Engineer: This site on a DUF961 domain-containing protein mixes lysines, acidic groups and exposed hydrophobic patches. How can an antibody Fv satisfy the charges while covering the greasy parts?

The target sequence is: MYKVVAIKNYEFTRDIIVESQNSKQQYTAFDDSDLIGNDQFSFVKEQEIYDCKLGILGEANPSGETFDVLSKEKVGKMNLLKVSNSDGDNFYLPATADIKIGSQIKLNVKRYDLLSVNNIINDRTL

The starting Fv is: VH: QVQLQQSGPELVRPGVSVKISCKGSGYTFTDAEMHWVKQSHAESLEWIGVIDPEDGETNYNQKFKDKATMTVDISSSTAYLELARLTSEDSAIYYCARDLSGLFFFDYWGQGTLVTVSS VL: DIVMTQTPKFLLVSAGDKVTITCKASQSISGYLTWYQQKPGQSPKLLIYYVFIRYTGVPDRFTGSGYGTDFTFTISTVQAEDLAVYFCQQGLKNLLTFGGGTKVEIK

Folding the sequences together gives this model.
Amino acid sequence: MYKVVAIKNYEFTRDIIVESQNSKQQYTAFDDSDLIGNDQFSFVKEQEIYDCKLGILGEANPSGETFDVLSKEKVGKMNLLKVSNSDGDNFYLPATADIKIGSQIKLNVKRYDLLSVNNIINDRTL
Amino acid sequence: QVQLQQSGPELVRPGVSVKISCKGSGYTFTDAEMHWVKQSHAESLEWIGVIDPEDGETNYNQKFKDKATMTVDISSSTAYLELARLTSEDSAIYYCARDLSGLFFFDYWGQGTLVTVSS
Amino acid sequence: DIVMTQTPKFLLVSAGDKVTITCKASQSISGYLTWYQQKPGQSPKLLIYYVFIRYTGVPDRFTGSGYGTDFTFTISTVQAEDLAVYFCQQGLKNLLTFGGGTKVEIK
Repeated sequence: MYKVVAIKNYEFTRDIIVESQNSKQQYTAFDDSDLIGNDQFSFVKEQEIYDCKLGILGEANPSGETFDVLSKEKVGKMNLLKVSNSDGDNFYLPATADIKIGSQIKLNVKRYDLLSVNNIINDRTL
Repeated sequence: QVQLQQSGPELVRPGVSVKISCKGSGYTFTDAEMHWVKQSHAESLEWIGVIDPEDGETNYNQKFKDKATMTVDISSSTAYLELARLTSEDSAIYYCARDLSGLFFFDYWGQGTLVTVSS
Repeated sequence: DIVMTQTPKFLLVSAGDKVTITCKASQSISGYLTWYQQKPGQSPKLLIYYVFIRYTGVPDRFTGSGYGTDFTFTISTVQAEDLAVYFCQQGLKNLLTFGGGTKVEIK
């Protein structure tokens, strides 16, 4: 569960700053759902709490942040790996052949993506 | 050791149909979507469409809607591309390509199937 | 359809040179850009997805950058085995399109 702290609008996209209600850590979630033409997340408002799934856009790096690989999860048509950071917050990244469930990976995180809000999915494959 | 093994070259006359196969091995076939790509020249790649082996759902590039038919046979882990009423413009290399994440990037490609349409 | 304009069409370079290839989309594709390498007689091979994420086993001399409509692919120190055609591909939605390719030759 995440509380929406702030919304920064751009022409076709926005940044949504969310606070994990578990860890109290904040993440800037990139929302490009309006660019895709679905307008799926227009209901999202500041100071409200939602069930969010956040994607990670990052590259393997030995000096990066450590994530535990928990499980494989299908979100819409997307095949993703569910991972957990050191604060116990969950994230999702693309399934690849070389990442083993139960392992640890180190990522240089470049961006968090807003994948779903209250089970409404920003799915580009539909 | 993921492999996508395609059927061999086809030399055919105009007006006939051809069916190209792509056998996936080294992974669970229904875990990934299969795409098809046409290469007419060394520098010309065109996306034909995608099929989800789990439910048989397809999405076609409108350009190929009346030319191409994609199917799968889950029991043999094989995807098929059928090309109808061939003309010289259909002469190309045809690739199958795996989209494991469903995020529209292809981590493995078949070796390609050369289709030559000659009068 | 989203048109991907790839430049240059052809590069003749020496080993050790820096190679730069650009791809311009006719509309924003956010960060859903992929780069492939196709060596002579081979099928395409994934190098980079999501603009800058190197696929497993891809050397770090291959890099990508950009966002929205303007994207750049770089080989920092080109090697003889990098002789290939390079393609960008957009994956914003169900209608994938490719750039026209860049042939890189090493003299």

Analyst: Every structure and change in binding here is predicted, not measured. Numbering is sequential along each chain; HC and LC mark binder heavy and light chain residues, and all others are the target's.

Initially, acidic HC side chains face target K72, K74 and K77, while HC CDR3 reaches N79, P94 and R124. The LC spans the L35–I36 helix, the L57 strand and R124. Each candidate is made from the best design so far, the reference.

Engineer: Following LC S30I and LC L92Y, how does binding compare with the reference?

Analyst: It is predicted to be worse. In CDR1, LC I30 trades serine's hydrogen bond to target D32 for contact with D32 and L35. In CDR3, LC Y92 loses leucine's backbone hydrogen bond to R124, and distant HC salt bridges to K77 also go. Either change could be responsible.

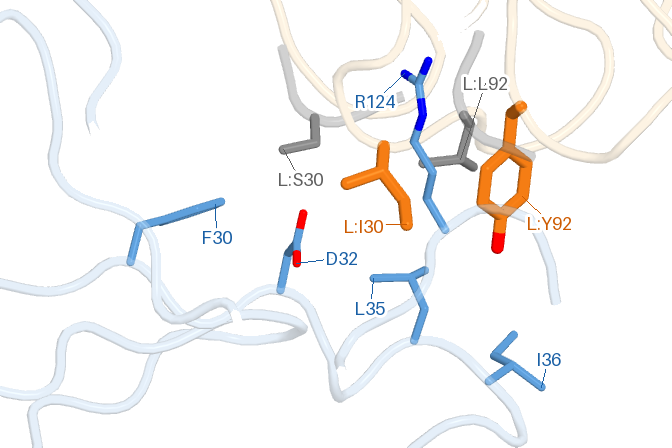
LC S30I and LC L92Y near target D32, L35 and R124, with old side chains gray, new ones orange and target residues blue. Dashes in these pictures mark polar contacts in a single prediction; the text goes by what most predictions agree on, which may be fewer bonds.

Engineer: Tell me if HC S101H with LC F52D compromises binding.

Analyst: Yes, severely, in the prediction. HC H101, in CDR3, reaches target A95 but loses serine's backbone-to-backbone hydrogen bond with N79. LC D52, in CDR2, forms a salt bridge with K110 but gives up phenylalanine's contact with L57. The new polar contacts apparently cannot repay those losses.

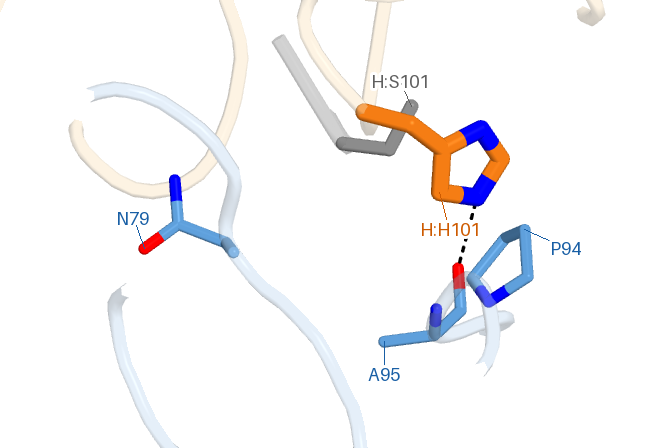
HC S101H beside target N79, P94 and A95.

Engineer: Which direction does affinity move with HC L100Y and LC Y32D?

Analyst: Downward, as modelled. HC Y100 keeps the backbone bond to target N79 and adds a hydrogen bond to K72, but leaves T96. LC D32 pairs with R124, whereas tyrosine lay against R124 and hydrogen-bonded to target D32. Putting a carboxylate near that target acid may be costly.

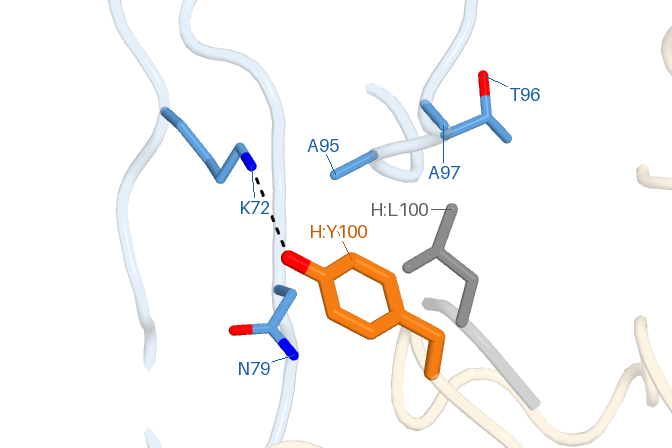
HC L100Y with target K72, N79, A95 and T96.

Engineer: I'm worried HC D31E and HC S101R might wreck binding. Should I be?

Analyst: Yes, it is predicted to worsen greatly. In the reference, HC D31 in CDR1 forms a salt bridge with target K72, and both it and HC S101 hydrogen-bond to N79. The candidate has no reliable modelled placement, so its contacts are unknown. Arginine could be too large and too positive near these lysines.

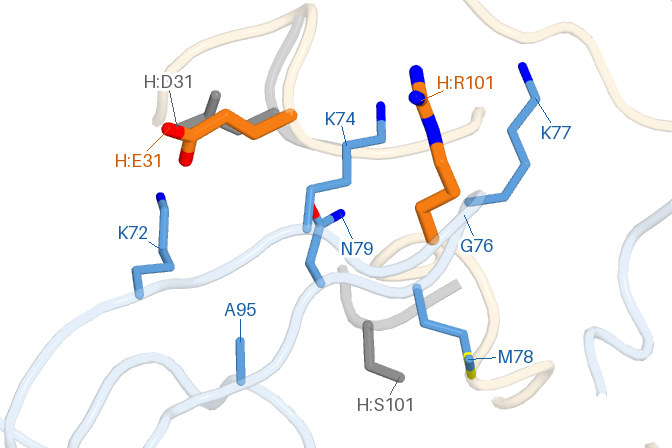
HC D31E and HC S101R laid onto the reference pose, near target K72, K77 and N79.

Engineer: Is the candidate with HC D55E and HC F104L worse at binding than the reference?

Analyst: Yes, it is expected to be worse. HC E55, in CDR2, keeps the charge but loses the salt bridge to target K77, suggesting that length matters. HC L104, in CDR3, only grazes R124, where phenylalanine's broad ring covered R124 and T125.

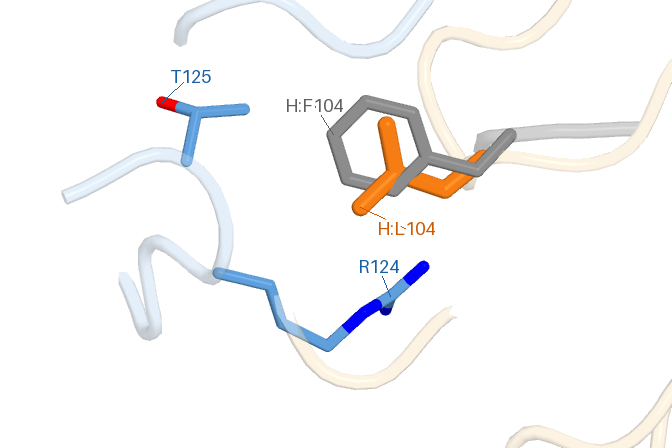
HC F104L beside target R124 and T125.

Engineer: Verdict on LC G91I with LC L92A?

Analyst: Beneficial, by prediction, so this becomes the reference. LC I91 retains the backbone hydrogen bond to target R124, while LC A92 loses its own but settles against I36. Replacing glycine may stiffen the loop, and alanine may fit more easily, though the contacts alone hardly explain the gain.

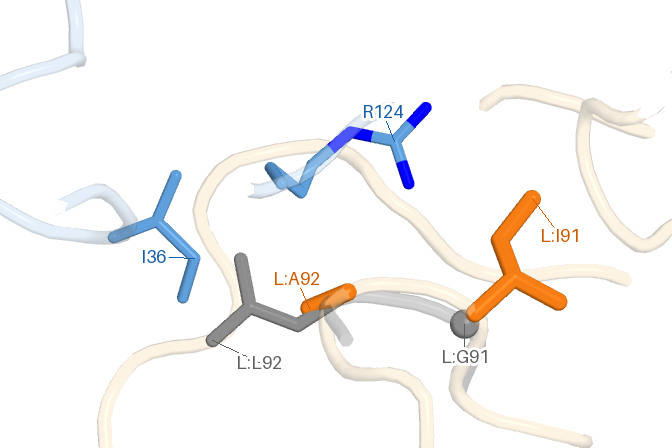
LC G91I and LC L92A with target I36 and R124.

Engineer: After LC S30H and LC I53M, how does binding compare?

Analyst: It is predicted to be far worse. LC H30 touches target L35 but drops the hydrogen bond to D32. LC M53, in CDR2, keeps isoleucine's contacts with L57 and G58 but misses E59. Neighbouring LC F52 also leaves L57, so hydrophobic coverage seems to thin.

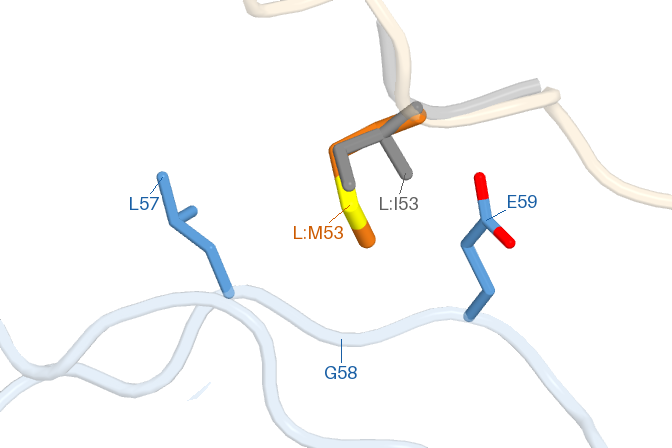
LC I53M along target L57, G58 and E59.

Engineer: Do LC I53N and LC A92W compromise binding?

Analyst: Yes, in the model they do. LC N53 exchanges its packing along target L57 to E59 for a hydrogen bond to the G58 backbone. LC W92 adds L35 to alanine's I36 contact, but LC Y32 comes away from target D32. A large ring at LC 92 may disturb its neighbours.

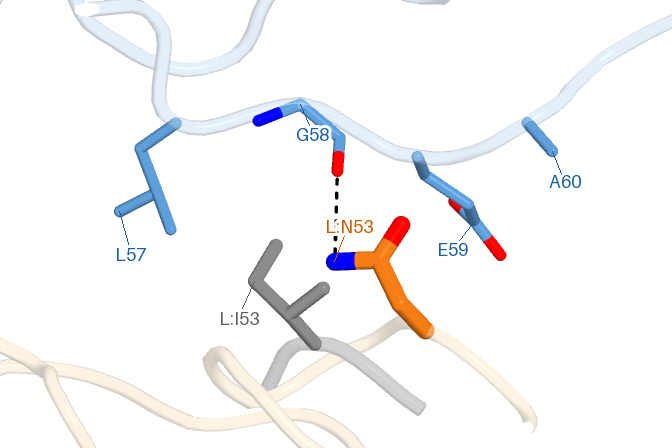
LC I53N next to target L57, G58 and E59.

Engineer: Which way does affinity move with HC E33Q and LC S30I?

Analyst: Upward, in the prediction, and both are carried forward. HC Q33, in CDR1, only skims target K77, as glutamate did. LC I30 gives up the D32 hydrogen bond to nestle among F30, D32, L35 and I36, a largely hydrophobic patch that plausibly suits isoleucine. LC A92 also gains a backbone bond to R124.

The same isoleucine touched less of this patch in the weaker candidate with LC Y92, so its surroundings seem to matter. Neither change is isolated, however.

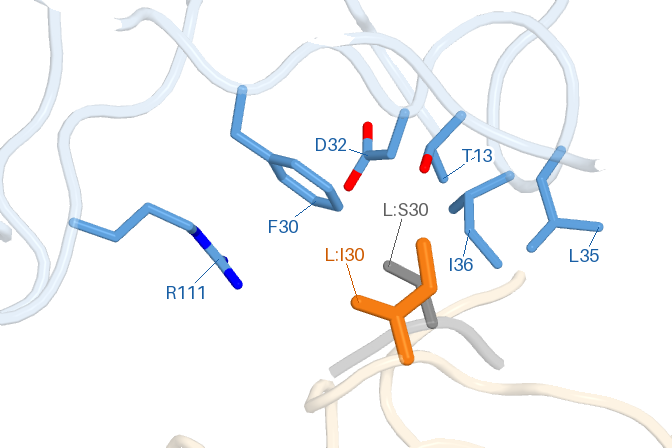
LC S30I among target F30, D32, L35 and I36.

Engineer: Should I worry that HC F104H and LC Y32S might wreck binding?

Analyst: Yes, the predicted loss is large. HC H104 keeps target T125 and trades packing against R124 for hydrogen bonds to the R124 and L126 backbone. But LC S32 abandons tyrosine's contacts with target D32 and R124, scarcely reaching I36, and LC I91 loses its R124 bond. Small serine probably leaves a gap.

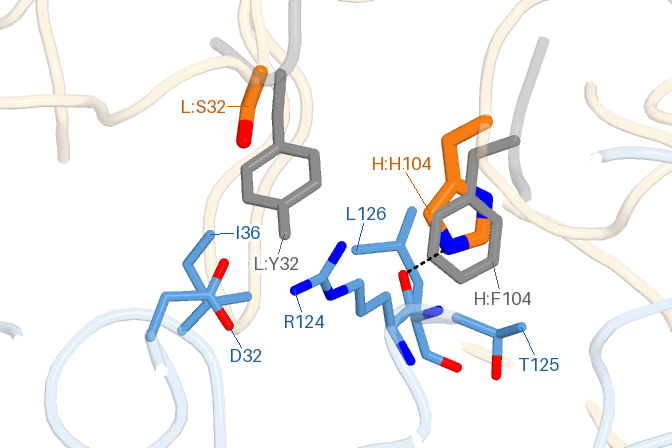
HC F104H and LC Y32S with target D32, I36 and R124 to L126.

Engineer: Is the candidate with HC D55E and LC Y32R a worse binder?

Analyst: Yes, it is modelled as worse. HC E55 again fails to hold target K77. LC R32 forms a salt bridge with target D32 and keeps I36, but loses R124, which may repel it. Tyrosine can serve both charged residues without carrying a charge itself.

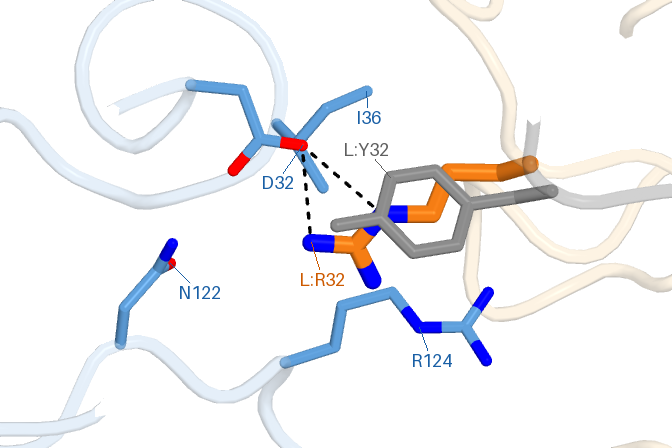
LC Y32R near target D32, I36 and R124.

Engineer: Verdict on HC G102E with HC F104D?

Analyst: Strongly detrimental, as computed. Where glycine just brushed target K77 and M78, HC E102 engages K74 and N79, but HC E54 loses its salt bridge to K74 and HC D52 its bridge to K77. The added acid may simply compete with existing ones. Meanwhile, HC D104 hardly reaches T125, which phenylalanine covered.

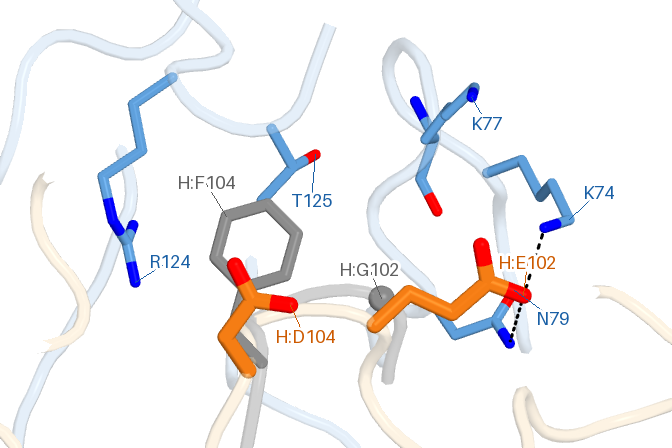
HC G102E and HC F104D with target K74, K77, N79, R124 and T125.

Engineer: Following HC L103F and LC N94Q, how does binding compare?

Analyst: It is predicted to be comparable, so the reference stays. HC F103 adds target L80 to leucine's M78 and P94 contacts. LC Q94 keeps T125 and gains hydrogen bonds to the R124 and L126 backbone, while HC F104 loses T125. More contacts need not mean a better design.

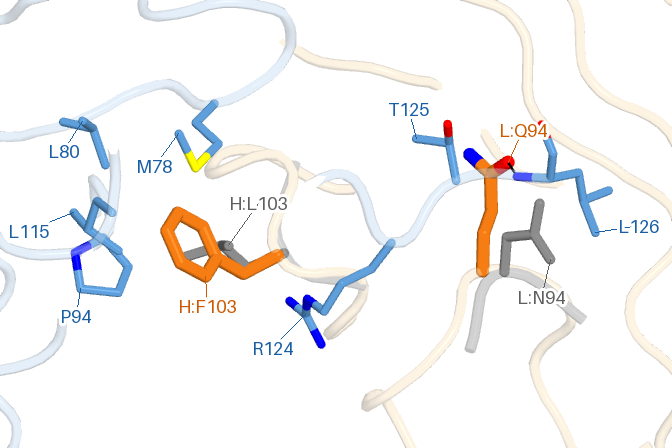
HC L103F and LC N94Q with target M78, L80, P94 and R124 to L126.

Engineer: Tell me if HC S101Y with LC I30F compromises binding.

Analyst: Yes, predicted binding falls sharply. HC Y101 keeps the backbone bond to target N79 and adds A95, but HC L100 loses T96, as it did beside histidine. Since the N79 bond survives, crowding is a likelier common problem at HC 101. LC F30 keeps target F30 and L35 but reaches T13 and R111 instead of D32 and I36.

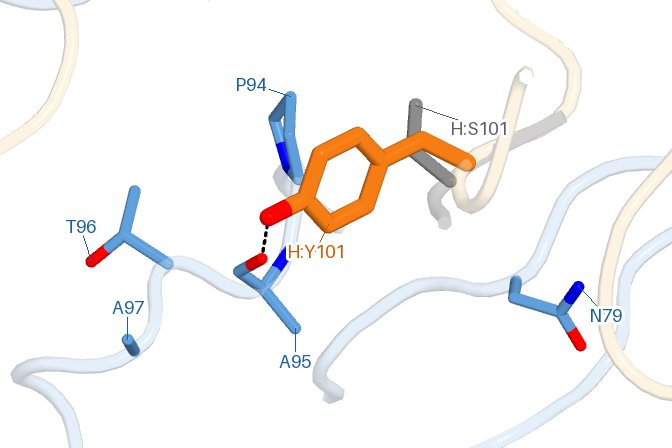
HC S101Y beside target N79, P94, A95 and T96.

Engineer: Which direction does affinity move with HC E57T and HC T58N?

Analyst: Upward, as modelled, making this the reference. In CDR2, HC T57 replaces a salt bridge to target K77 with a hydrogen bond. HC N58 lightly touches L126, where threonine had no stable contact, and HC Q33 and HC V50 now meet L126 too. Less crowded negative charge or better burial of L126 could explain the gain.

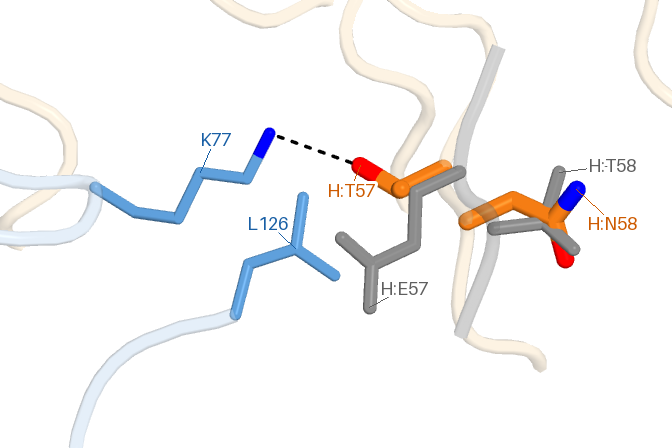
HC E57T and HC T58N with target K77 and L126.

Engineer: Which design comes out best overall?

Analyst: That last candidate, predicted to bind far better than the start. It carries HC E33Q, E57T and T58N, with LC S30I, G91I and L92A.

Its sequence is: VH: QVQLQQSGPELVRPGVSVKISCKGSGYTFTDAQMHWVKQSHAESLEWIGVIDPEDGTNNYNQKFKDKATMTVDISSSTAYLELARLTSEDSAIYYCARDLSGLFFFDYWGQGTLVTVSS VL: DIVMTQTPKFLLVSAGDKVTITCKASQSIIGYLTWYQQKPGQSPKLLIYYVFIRYTGVPDRFTGSGYGTDFTFTISTVQAEDLAVYFCQQIAKNLLTFGGGTKVEIK

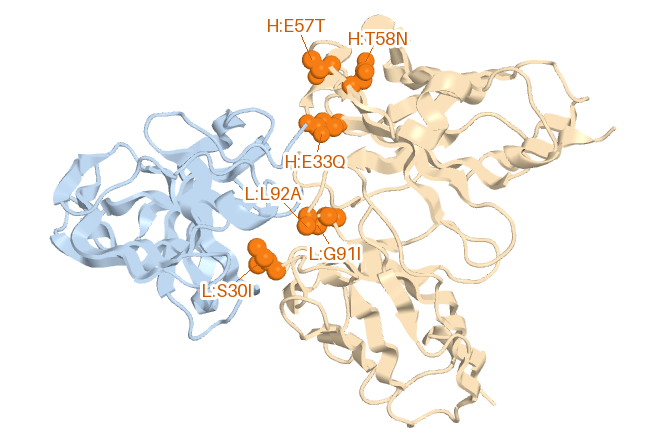
The final complex, target pale blue and binder pale orange, with side chains that differ from the start as orange spheres.

Engineer: So what does this target want from a binder?

Analyst: With changes always paired, single-position preferences remain inferences. The predictions favor acids at HC 52, 54 and 55 facing target K74 and K77, especially short aspartate at HC 55, with neutral polar residues at HC 33 and 57. HC D31, L100 and S101 hold N79 through their backbones, and HC 101 appears to need a small side chain. Hydrophobic HC L103 and F105 cover P94, and HC F104 covers T125.

On the LC, they favor isoleucine at 30 against the helix, tyrosine at 32 between target D32 and R124, hydrophobic residues at 52 and 53 near L57, and isoleucine with small alanine at 91 and 92. They argue against bulk at HC 101, large rings at LC 30 or 92, and trading aromatic packing for an extra salt bridge or hydrogen bond.